Researcher: What is the target?

Modeller: An epoxide hydrolase from a flowering plant, or possibly one domain of it. The site combines exposed strands with neighbouring helices and loops.

Researcher: The target sequence is MNNKAIVDDWRIKLLLPLLWLIDFLLNQKGIASAIFERVKQRENLRNILSSVYGNKESVDDELVEIIREPANSEGALDAFVSIVTGPPGPNPVQLVPKISLPILLLWGDEDPFTPIDGPVGKYFSSLPSQQENVKLFLLEGVGHCPHDDRPELVHEKLLPWLATVSNS

The starting design, a 79-residue minibinder, is MSEKTIIELMKAVKKELKKNKNFDVIYNPSFSLDKKSPFYFPGLIITNEKGEPPILVIFSGGFFFKFFFKLKKKEIKLR

Modelled complex:
């Protein structure tokens, strides 16, 4: 298995009861608020942004503030809680009846937010084998937002696929 | 920067579709498959008025942490 995620590692399995407890505690608004306040501190946001941006020079104080201000807005805590306490990924059985349209998934293989071998990536990469209407292309050397990172690769995969589904 | 890049892609999509049919191309920077899902992705919605079902294109890397959702990424429609 790829080294990008250690999902079946015995150390992760030993942590499952703890992860379940953490999830329960994060549903307590007081605890979630305390954690969120720590996450939105300037240095923590800078570290997060530095892990996402390939060009570290793009991560400056102005960018950090542009991101940090929305975190102080109404509803930001609820959004944070929803992200960290939501299910590890949608259950494919629950989603399959709801997805009947032609769907193309374009996925960067270097995506740090939703790695192809992480929980979210595994869910979406399983869909083509379950539904004929779903196609996935894994784009080599692409990080977040494939259409912004390597638009030429997106054109290369999207346009021929689109011709196939629009002519049927 | 990214707005120019997505507009060029949308134009390429529109040109490809005009060979056969007339479609609207809509870019949504925060598309969600389920309102209860915490997962939001940038995507294209391709539709027409003739009753043909929409076509969805979903890009990875758009699992936005919700504390980033206030970045002003607006829906773009190209006719």
């Amino acid at each position: 298995m790829n080294n990008k995620a250690i999902v079946d590692d015995w150390r992760i399995k030993l942590l499952l009861p703890l992860l379940w407890l953490i999830d329960f505690l994060l549903n307590q608004k007081g605890i979630a608020s305390a954690i969120f306040e720590r996450v939105k501190q300037r240095e923590n946001l800078r570290n997060i942004l530095s892990s996402v941006y390939g060009n570290k020079e793009s991560v400056d104080d102005e960018l950090v503030e542009i991101i940090r201000e929305p975190a102080n807005s109404e509803g930001a805590l609820d959004a944070f809680v929803s992200i960290v306490t939501g299910p590890p990924g949608p259950n494919p059985v629950q989603l399959v009846p709801k997805i009947s349209l032609p769907i193309l998934l374009l996925w960067g293989d270097e995506d740090p937010f939703t790695p192809i071998d992480g929980p979210v990536g595994k869910y979406f990469s399983s869909l083509p084998s379950q539904q004929e209407n779903v196609k996935l292309f894994l784009l080599e050397g692409v990080g977040h937002c494939p259409h912004d990172d390597r638009p030429e690769l997106v054109h290369e995969k999207l346009l021929p696929w689109l011709a196939t589904v629009s002519n049927s | 920067m990214s707005e120019k890049t997505i507009i060029e892609l949308m134009k390429a999509v529109k040109k490809e579709l005009k060979k056969n049919k007339n479609f609207d191309v809509i870019y949504n920077p925060s598309f969600s498959l389920d309102k209860k899902s915490p997962f939001y992705f940038p995507g294209l919605i391709i539709t027409n008025e003739k009753g043909e079902p929409p076509i969805l294109v979903i890009f990875s890397g758009g699992f936005f942490f919700k504390f980033f959702f206030k970045l002003k990424k607006k829906e773009i429609k190209l006719r």

Modeller: Every structure and binding outcome here is computed rather than measured. Each step is compared with the parent, the best design so far.

Researcher: Binder loop residue L33 grazes target I99. True or false: L33F strengthens predicted binding.

Modeller: False; it is essentially unchanged. The ring rests on target L95, V96 and I99, but the extra contact brings no evident benefit. The parent stays.

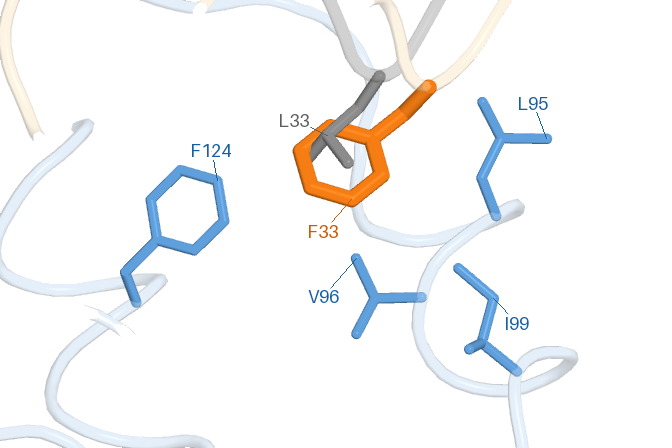
L33F near target L95, V96 and I99, with the old side chain gray, the new one orange and target residues blue. Dashes in these pictures mark polar contacts in a single prediction; the text goes by what most predictions agree on, which may be fewer bonds.

Researcher: S2, just ahead of the binder's first helix, brushes target D148. Weaker or stronger in the prediction: the binder with S2R?

Modeller: Stronger. Arginine forms salt bridges with target D60 and D148, hydrogen-bonds to the backbone of S58 and D148, and lies against L63 and I66. Its length and positive charge probably suit this acidic patch. S2R is carried forward.

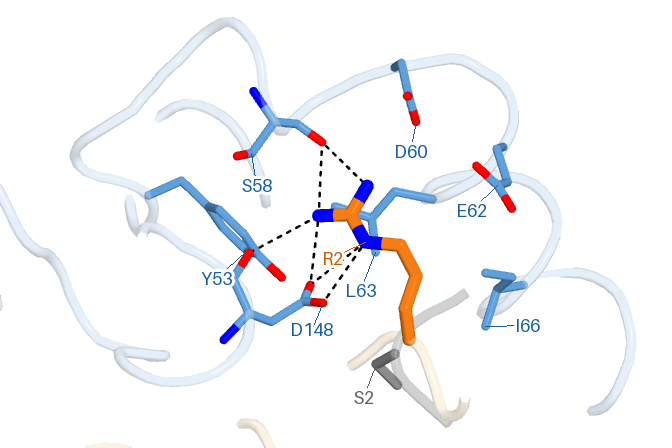
S2R near target S58, D60 and D148, with the old binder laid onto the new pose.

Researcher: Binder L9, in the first helix, packs against target V154, H155 and L158, while binder L33 now touches target V96. Does L9Y/L33M weaken or strengthen the modelled grip?

Modeller: It weakens it greatly, and the binder has no reliable placement. Tyrosine may crowd the helix contact, but the substitutions cannot be judged separately. Both are dropped.

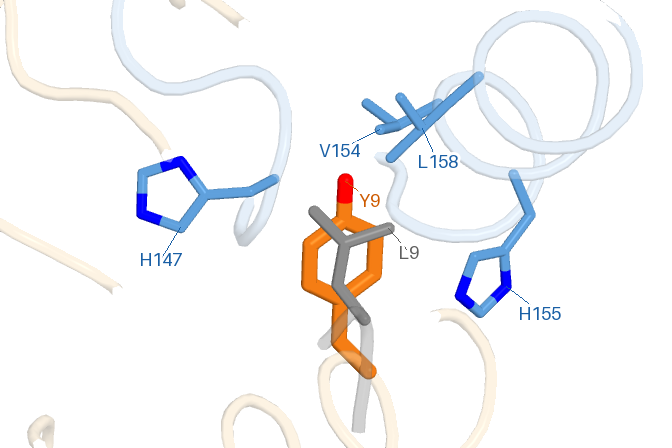
L9Y with target H147, V154, H155 and L158.

Researcher: On the binder's third strand, P54 touches target L101, and L56 touches target L101 and I103 while pairing with the target backbone. If P54Q/L56Y were made, would predicted binding suffer?

Modeller: No, it would improve. Y56 keeps those contacts and reaches target I99, while Q54 only skims target L101 and P102. The ring may cover the hydrophobic patch better, or losing proline may ease the strand. Both enter the parent.

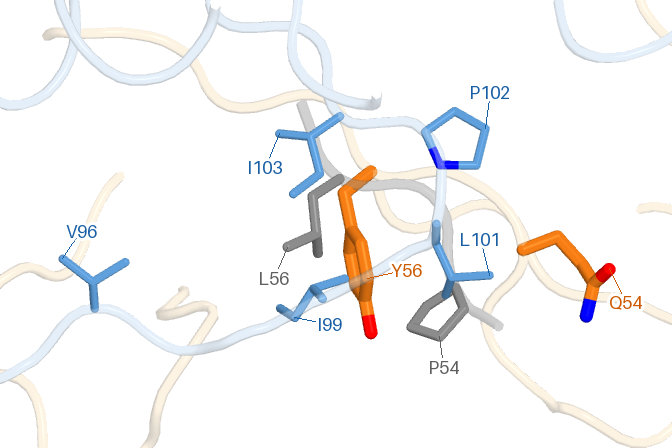
P54Q/L56Y beside target I99, L101, P102 and I103.

Researcher: Next is L9F/E16N/F64W/F65M. L9 sits as before, and E16 grazes target L159, L162 and A163. In the binder's second helix, F64 contacts target I48 and F113, and F65 target C145. Which is expected to bind more tightly, variant or parent?

Modeller: The parent, which stays. F9 keeps leucine's partners, N16 touches target L159, W64 meets target L45, I48, L49 and I67, and M65 skims target H147. Binder R2 and T5 lose hydrogen bonds to target D148, which may contribute, though no single substitution can be blamed.

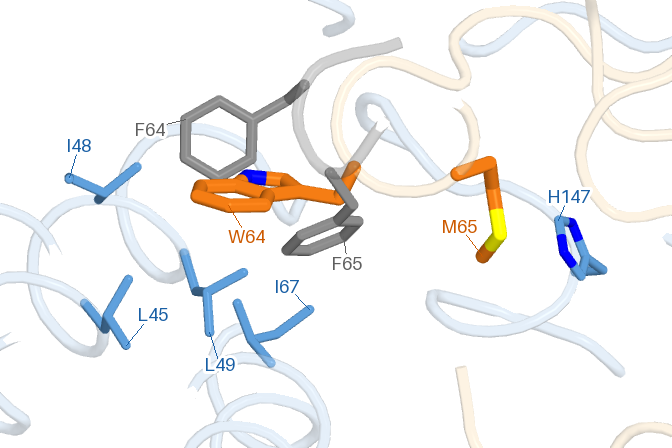
F64W/F65M near target L45, I48, L49, I67 and H147, with the old binder laid onto the new pose.

Researcher: Binder loop residue D34 brushes target L95, G61 brushes target D111 and H144, and L9 and F64 sit as before. True or false: L9F/D34Q/G61S/F64I strengthens predicted binding.

Modeller: False; it gets much weaker. F9 again keeps its partners, while Q34, S61 and I64 make only glancing contacts. Binder R2 loses some contact with target D148. Bulk at 9, lost glycine flexibility or the missing ring at 64 could each matter. None is kept.

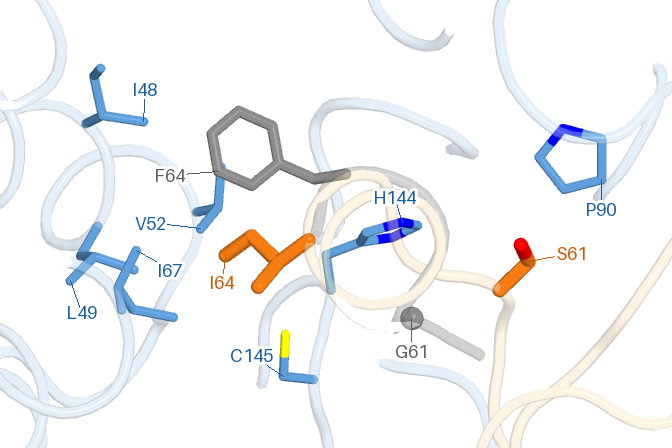
G61S/F64I near target I48, V52, H144 and C145.

Researcher: Binder F64 still rests on target I48 and F113. Weaker or stronger in the prediction: F64Y alone?

Modeller: Neither. Tyrosine keeps target F113 and loses I48, so an added hydroxyl seems tolerated without helping. The parent stands.

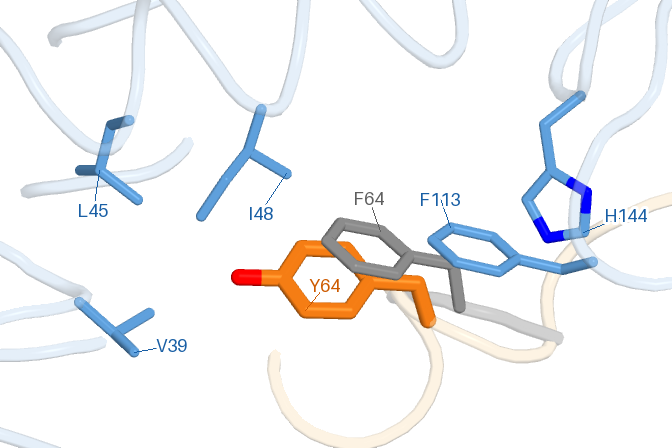
F64Y near target I48, F113 and H144.

Researcher: Binder E16 grazes target L159, L162 and A163, and F67, in the second helix, touches target I83. Does E16A/F67L weaken or strengthen the modelled grip?

Modeller: Neither. Alanine skims target L159 and leucine still reaches target I83, so a smaller hydrophobic side chain apparently suffices at 67. The parent is retained.

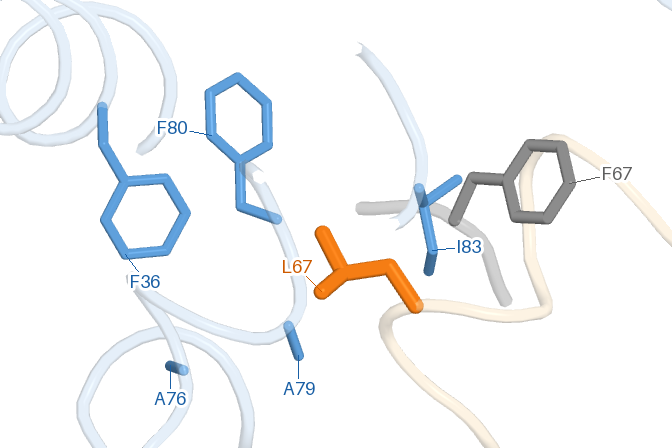
F67L near target F36, F80 and I83.

Researcher: Binder I6, in the first helix, packs against target H147, and Y27, on the first strand, hydrogen-bonds to it. With I6S/Y27H, would predicted binding suffer?

Modeller: Yes. S6 hydrogen-bonds to target H147, but H27 makes no lasting contact. The new bond may not repay the lost packing and tyrosine bond. Neither substitution is carried forward.

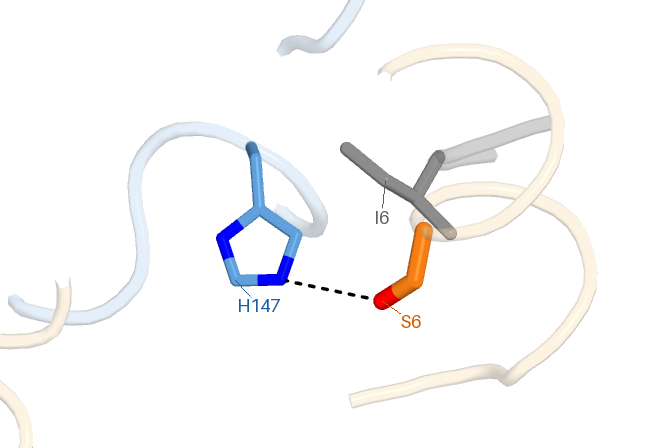
I6S beside target H147.

Researcher: K19, in the binder's first helix, has no consistent target contact. Which is expected to bind more tightly, K19R or the parent?

Modeller: They look equivalent. Arginine keeps the charge and also finds no partner, which probably explains it. K19 stays.

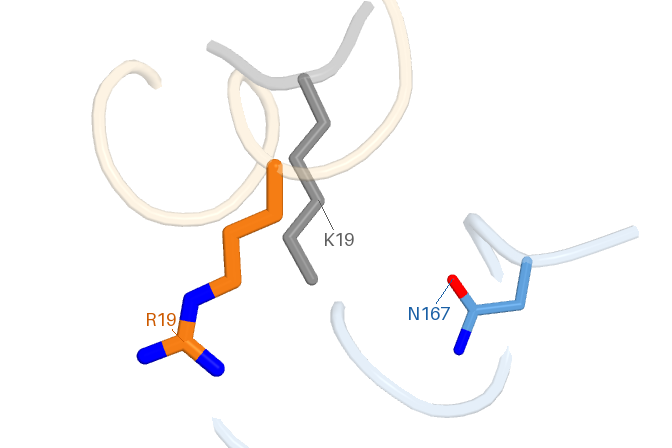
K19R with target N167.

Researcher: In the binder's second helix, F63 packs against target H144 and bonds to it through the backbone, while L71 touches target P70 and A76. True or false: F63E/L71V strengthens predicted binding.

Modeller: False; it is about the same. E63 only brushes target H144 and V71 loses steady contact. New contacts from binder F64, F69 and K70 may compensate. The parent is unchanged.

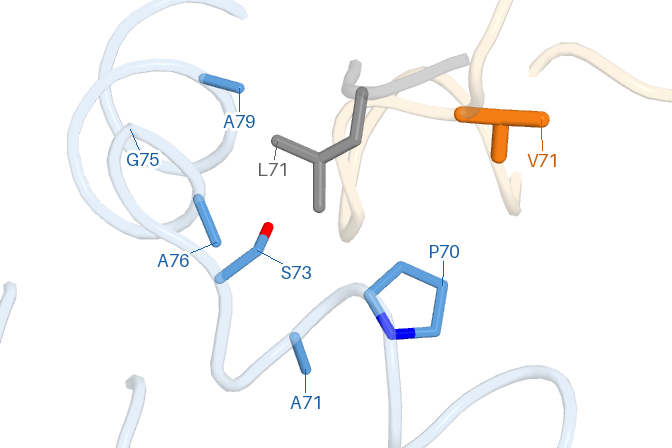
L71V near target P70, A76 and A79.

Researcher: Binder E16 still only skims target L159, L162 and A163. Weaker or stronger in the prediction: E16D?

Modeller: Neither. Aspartate rests on target L159. Given the earlier alanine variant, this position seems to contribute little, and E16 remains.

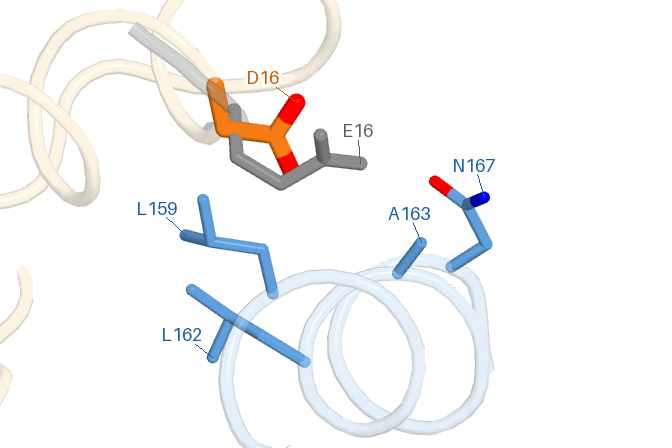
E16D near target L159, L162 and A163.

Researcher: Back at binder F63, against target H144: does F63L weaken or strengthen the modelled grip?

Modeller: Neither. Leucine settles against target F113 instead, apparently an even trade. The parent keeps F63.

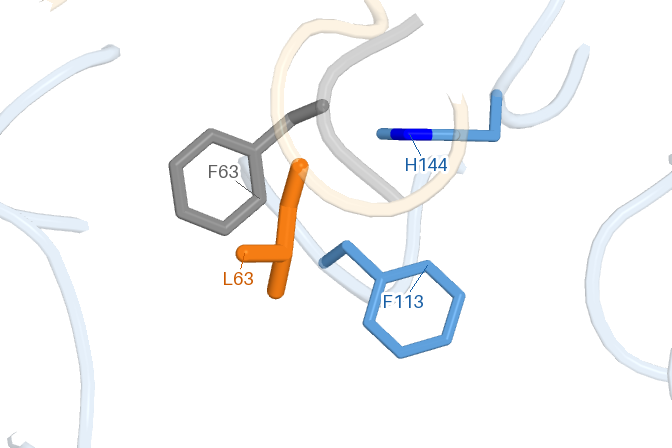
F63L with target F113 and H144.

Researcher: Consider L9V/P38K/S60N/K66R. L9 contacts target V154, H155 and L158, loop residue P38 touches target G89 and P90, and K66 grazes target I83. S60, just past the third strand, packs against target W107 and bonds to the backbone of L106 and G108. Would predicted binding suffer?

Modeller: No, it would improve. N60 keeps serine's contacts, adds hydrogen bonds to target D111 and the G143 backbone, and touches P146. V9 retains target V154, K38 retains P90, and R66 still grazes I83. Asparagine's amide plausibly suits this polar pocket, but its share is not isolated. All four enter the parent.

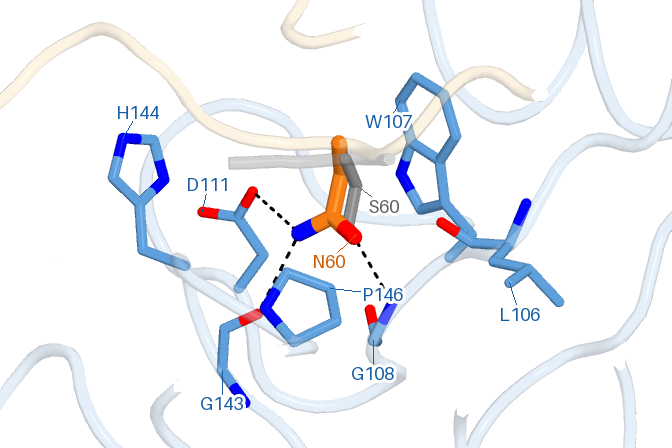
S60N among target L106, W107, G108, D111, G143 and P146.

Researcher: Binder F63 now touches target I83 and F113, keeping its backbone bond to H144. Which is expected to bind more tightly, F63M or the parent?

Modeller: They look equivalent, although methionine only skims target H144. As with glutamate and leucine, the ring appears dispensable. The parent stays.

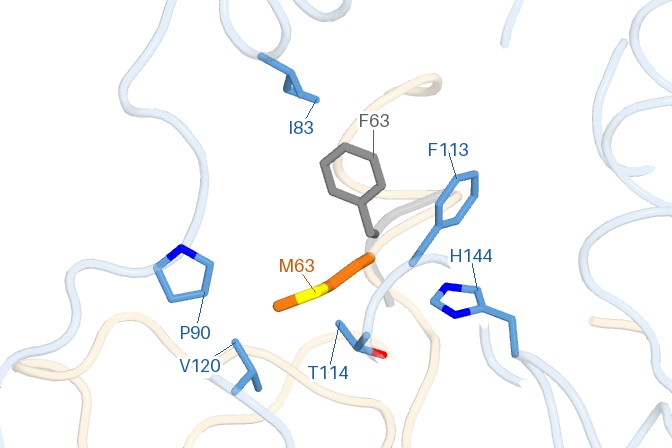
F63M near target I83, F113 and H144.

Researcher: Binder M1 packs against target L63 and I67, with backbone bonds to Y53 and D148. Binder V9 touches target V154. True or false: M1N/V9Q strengthens predicted binding.

Modeller: False; it becomes far weaker. N1 touches only target E62, while Q9 bonds to the target H147 backbone and meets P151 and H155. Binder T5 loses its bonds to target H147 and D148. Making both hydrophobic residues polar probably unseats this end of the helix. Both substitutions are discarded.

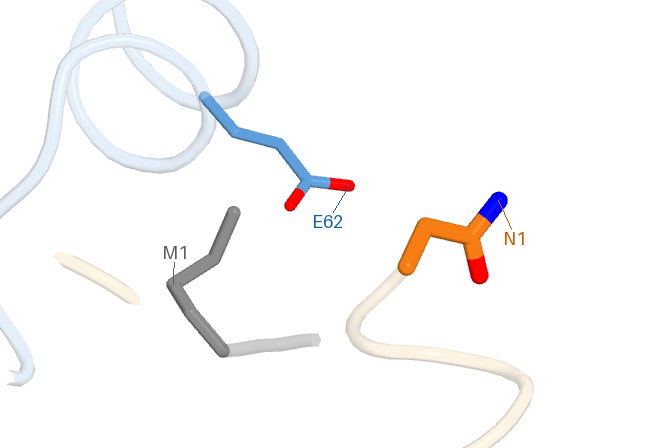
M1N beside target E62, with the old binder laid onto the new pose.

Researcher: F65, in the binder's second helix, rests on target C145. Weaker or stronger in the prediction: F65E?

Modeller: Stronger. Glutamate only grazes target C145 and H147, so its own contacts do not explain the gain. Binder G61 gains a backbone bond to target T114, F63 reaches target V84 and F64 trades target I48 for I67, suggesting the helix resettles. F65E is carried forward.

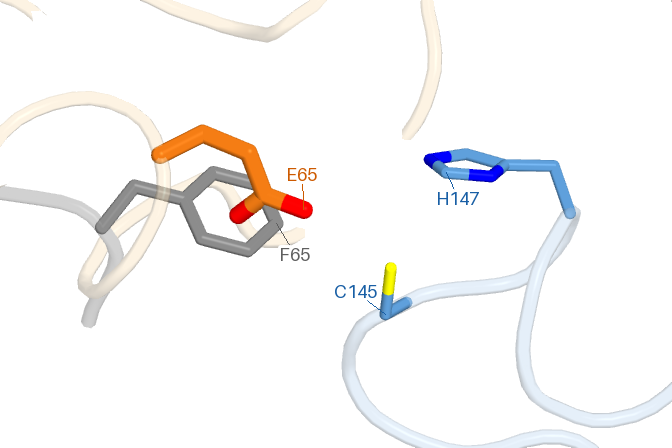
F65E near target C145 and H147.

Researcher: P53, in the loop before the binder's third strand, brushes target L101. Does P53I weaken or strengthen the modelled grip?

Modeller: Neither. Isoleucine packs more fully against target L101, but this seems to add little. P53 stays.

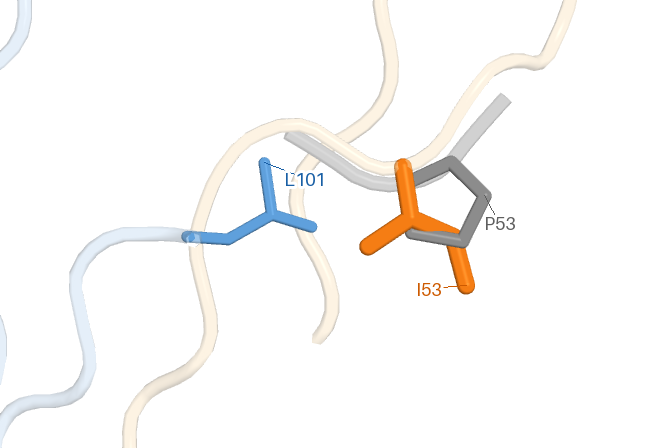
P53I beside target L101.

Researcher: Which design is best overall?

Modeller: The one carrying S2R/L9V/P38K/P54Q/L56Y/S60N/F65E/K66R. It is predicted to bind far better than the start, with a confidently modelled interface.

Its sequence is MREKTIIEVMKAVKKELKKNKNFDVIYNPSFSLDKKSKFYFPGLIITNEKGEPQIYVIFNGGFFERFFFKLKKKEIKLR

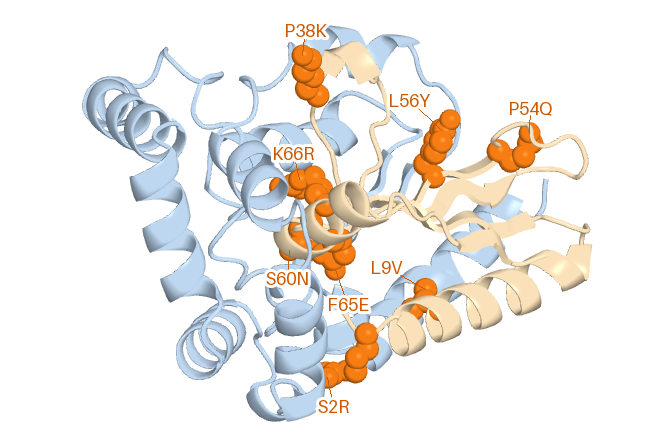
The final complex, with the target pale blue, the binder pale orange and side chains that differ from the start as orange spheres.

Researcher: What does this target want from a binder?

Modeller: The predictions favor a hydrophobic strand at binder positions 55 to 59, pairing with the backbone of target P102, L104 and L106. That pairing is present from the start. Tyrosine at 56 covers target I99, L101 and I103, and asparagine at 60 bonds to target G108, D111 and G143, though both arrive alongside other substitutions.

The clearest single gains come from arginine at 2, facing target D60 and D148, and glutamate replacing phenylalanine at 65. The first helix appears to need hydrophobic residues at 1, 6 and 9, with T5 bonding to target H147 and D148. The second helix lays F64, F67 and F68 against the target's helices, while binder positions 16, 19, 33, 53 and 63 look tolerant.

The predictions favor avoiding aromatic or polar residues at 9, and polar ones at 1 and 6, although that evidence all comes from combined substitutions. Extra hydrophobic contact at 33 or 53 brings no predicted gain.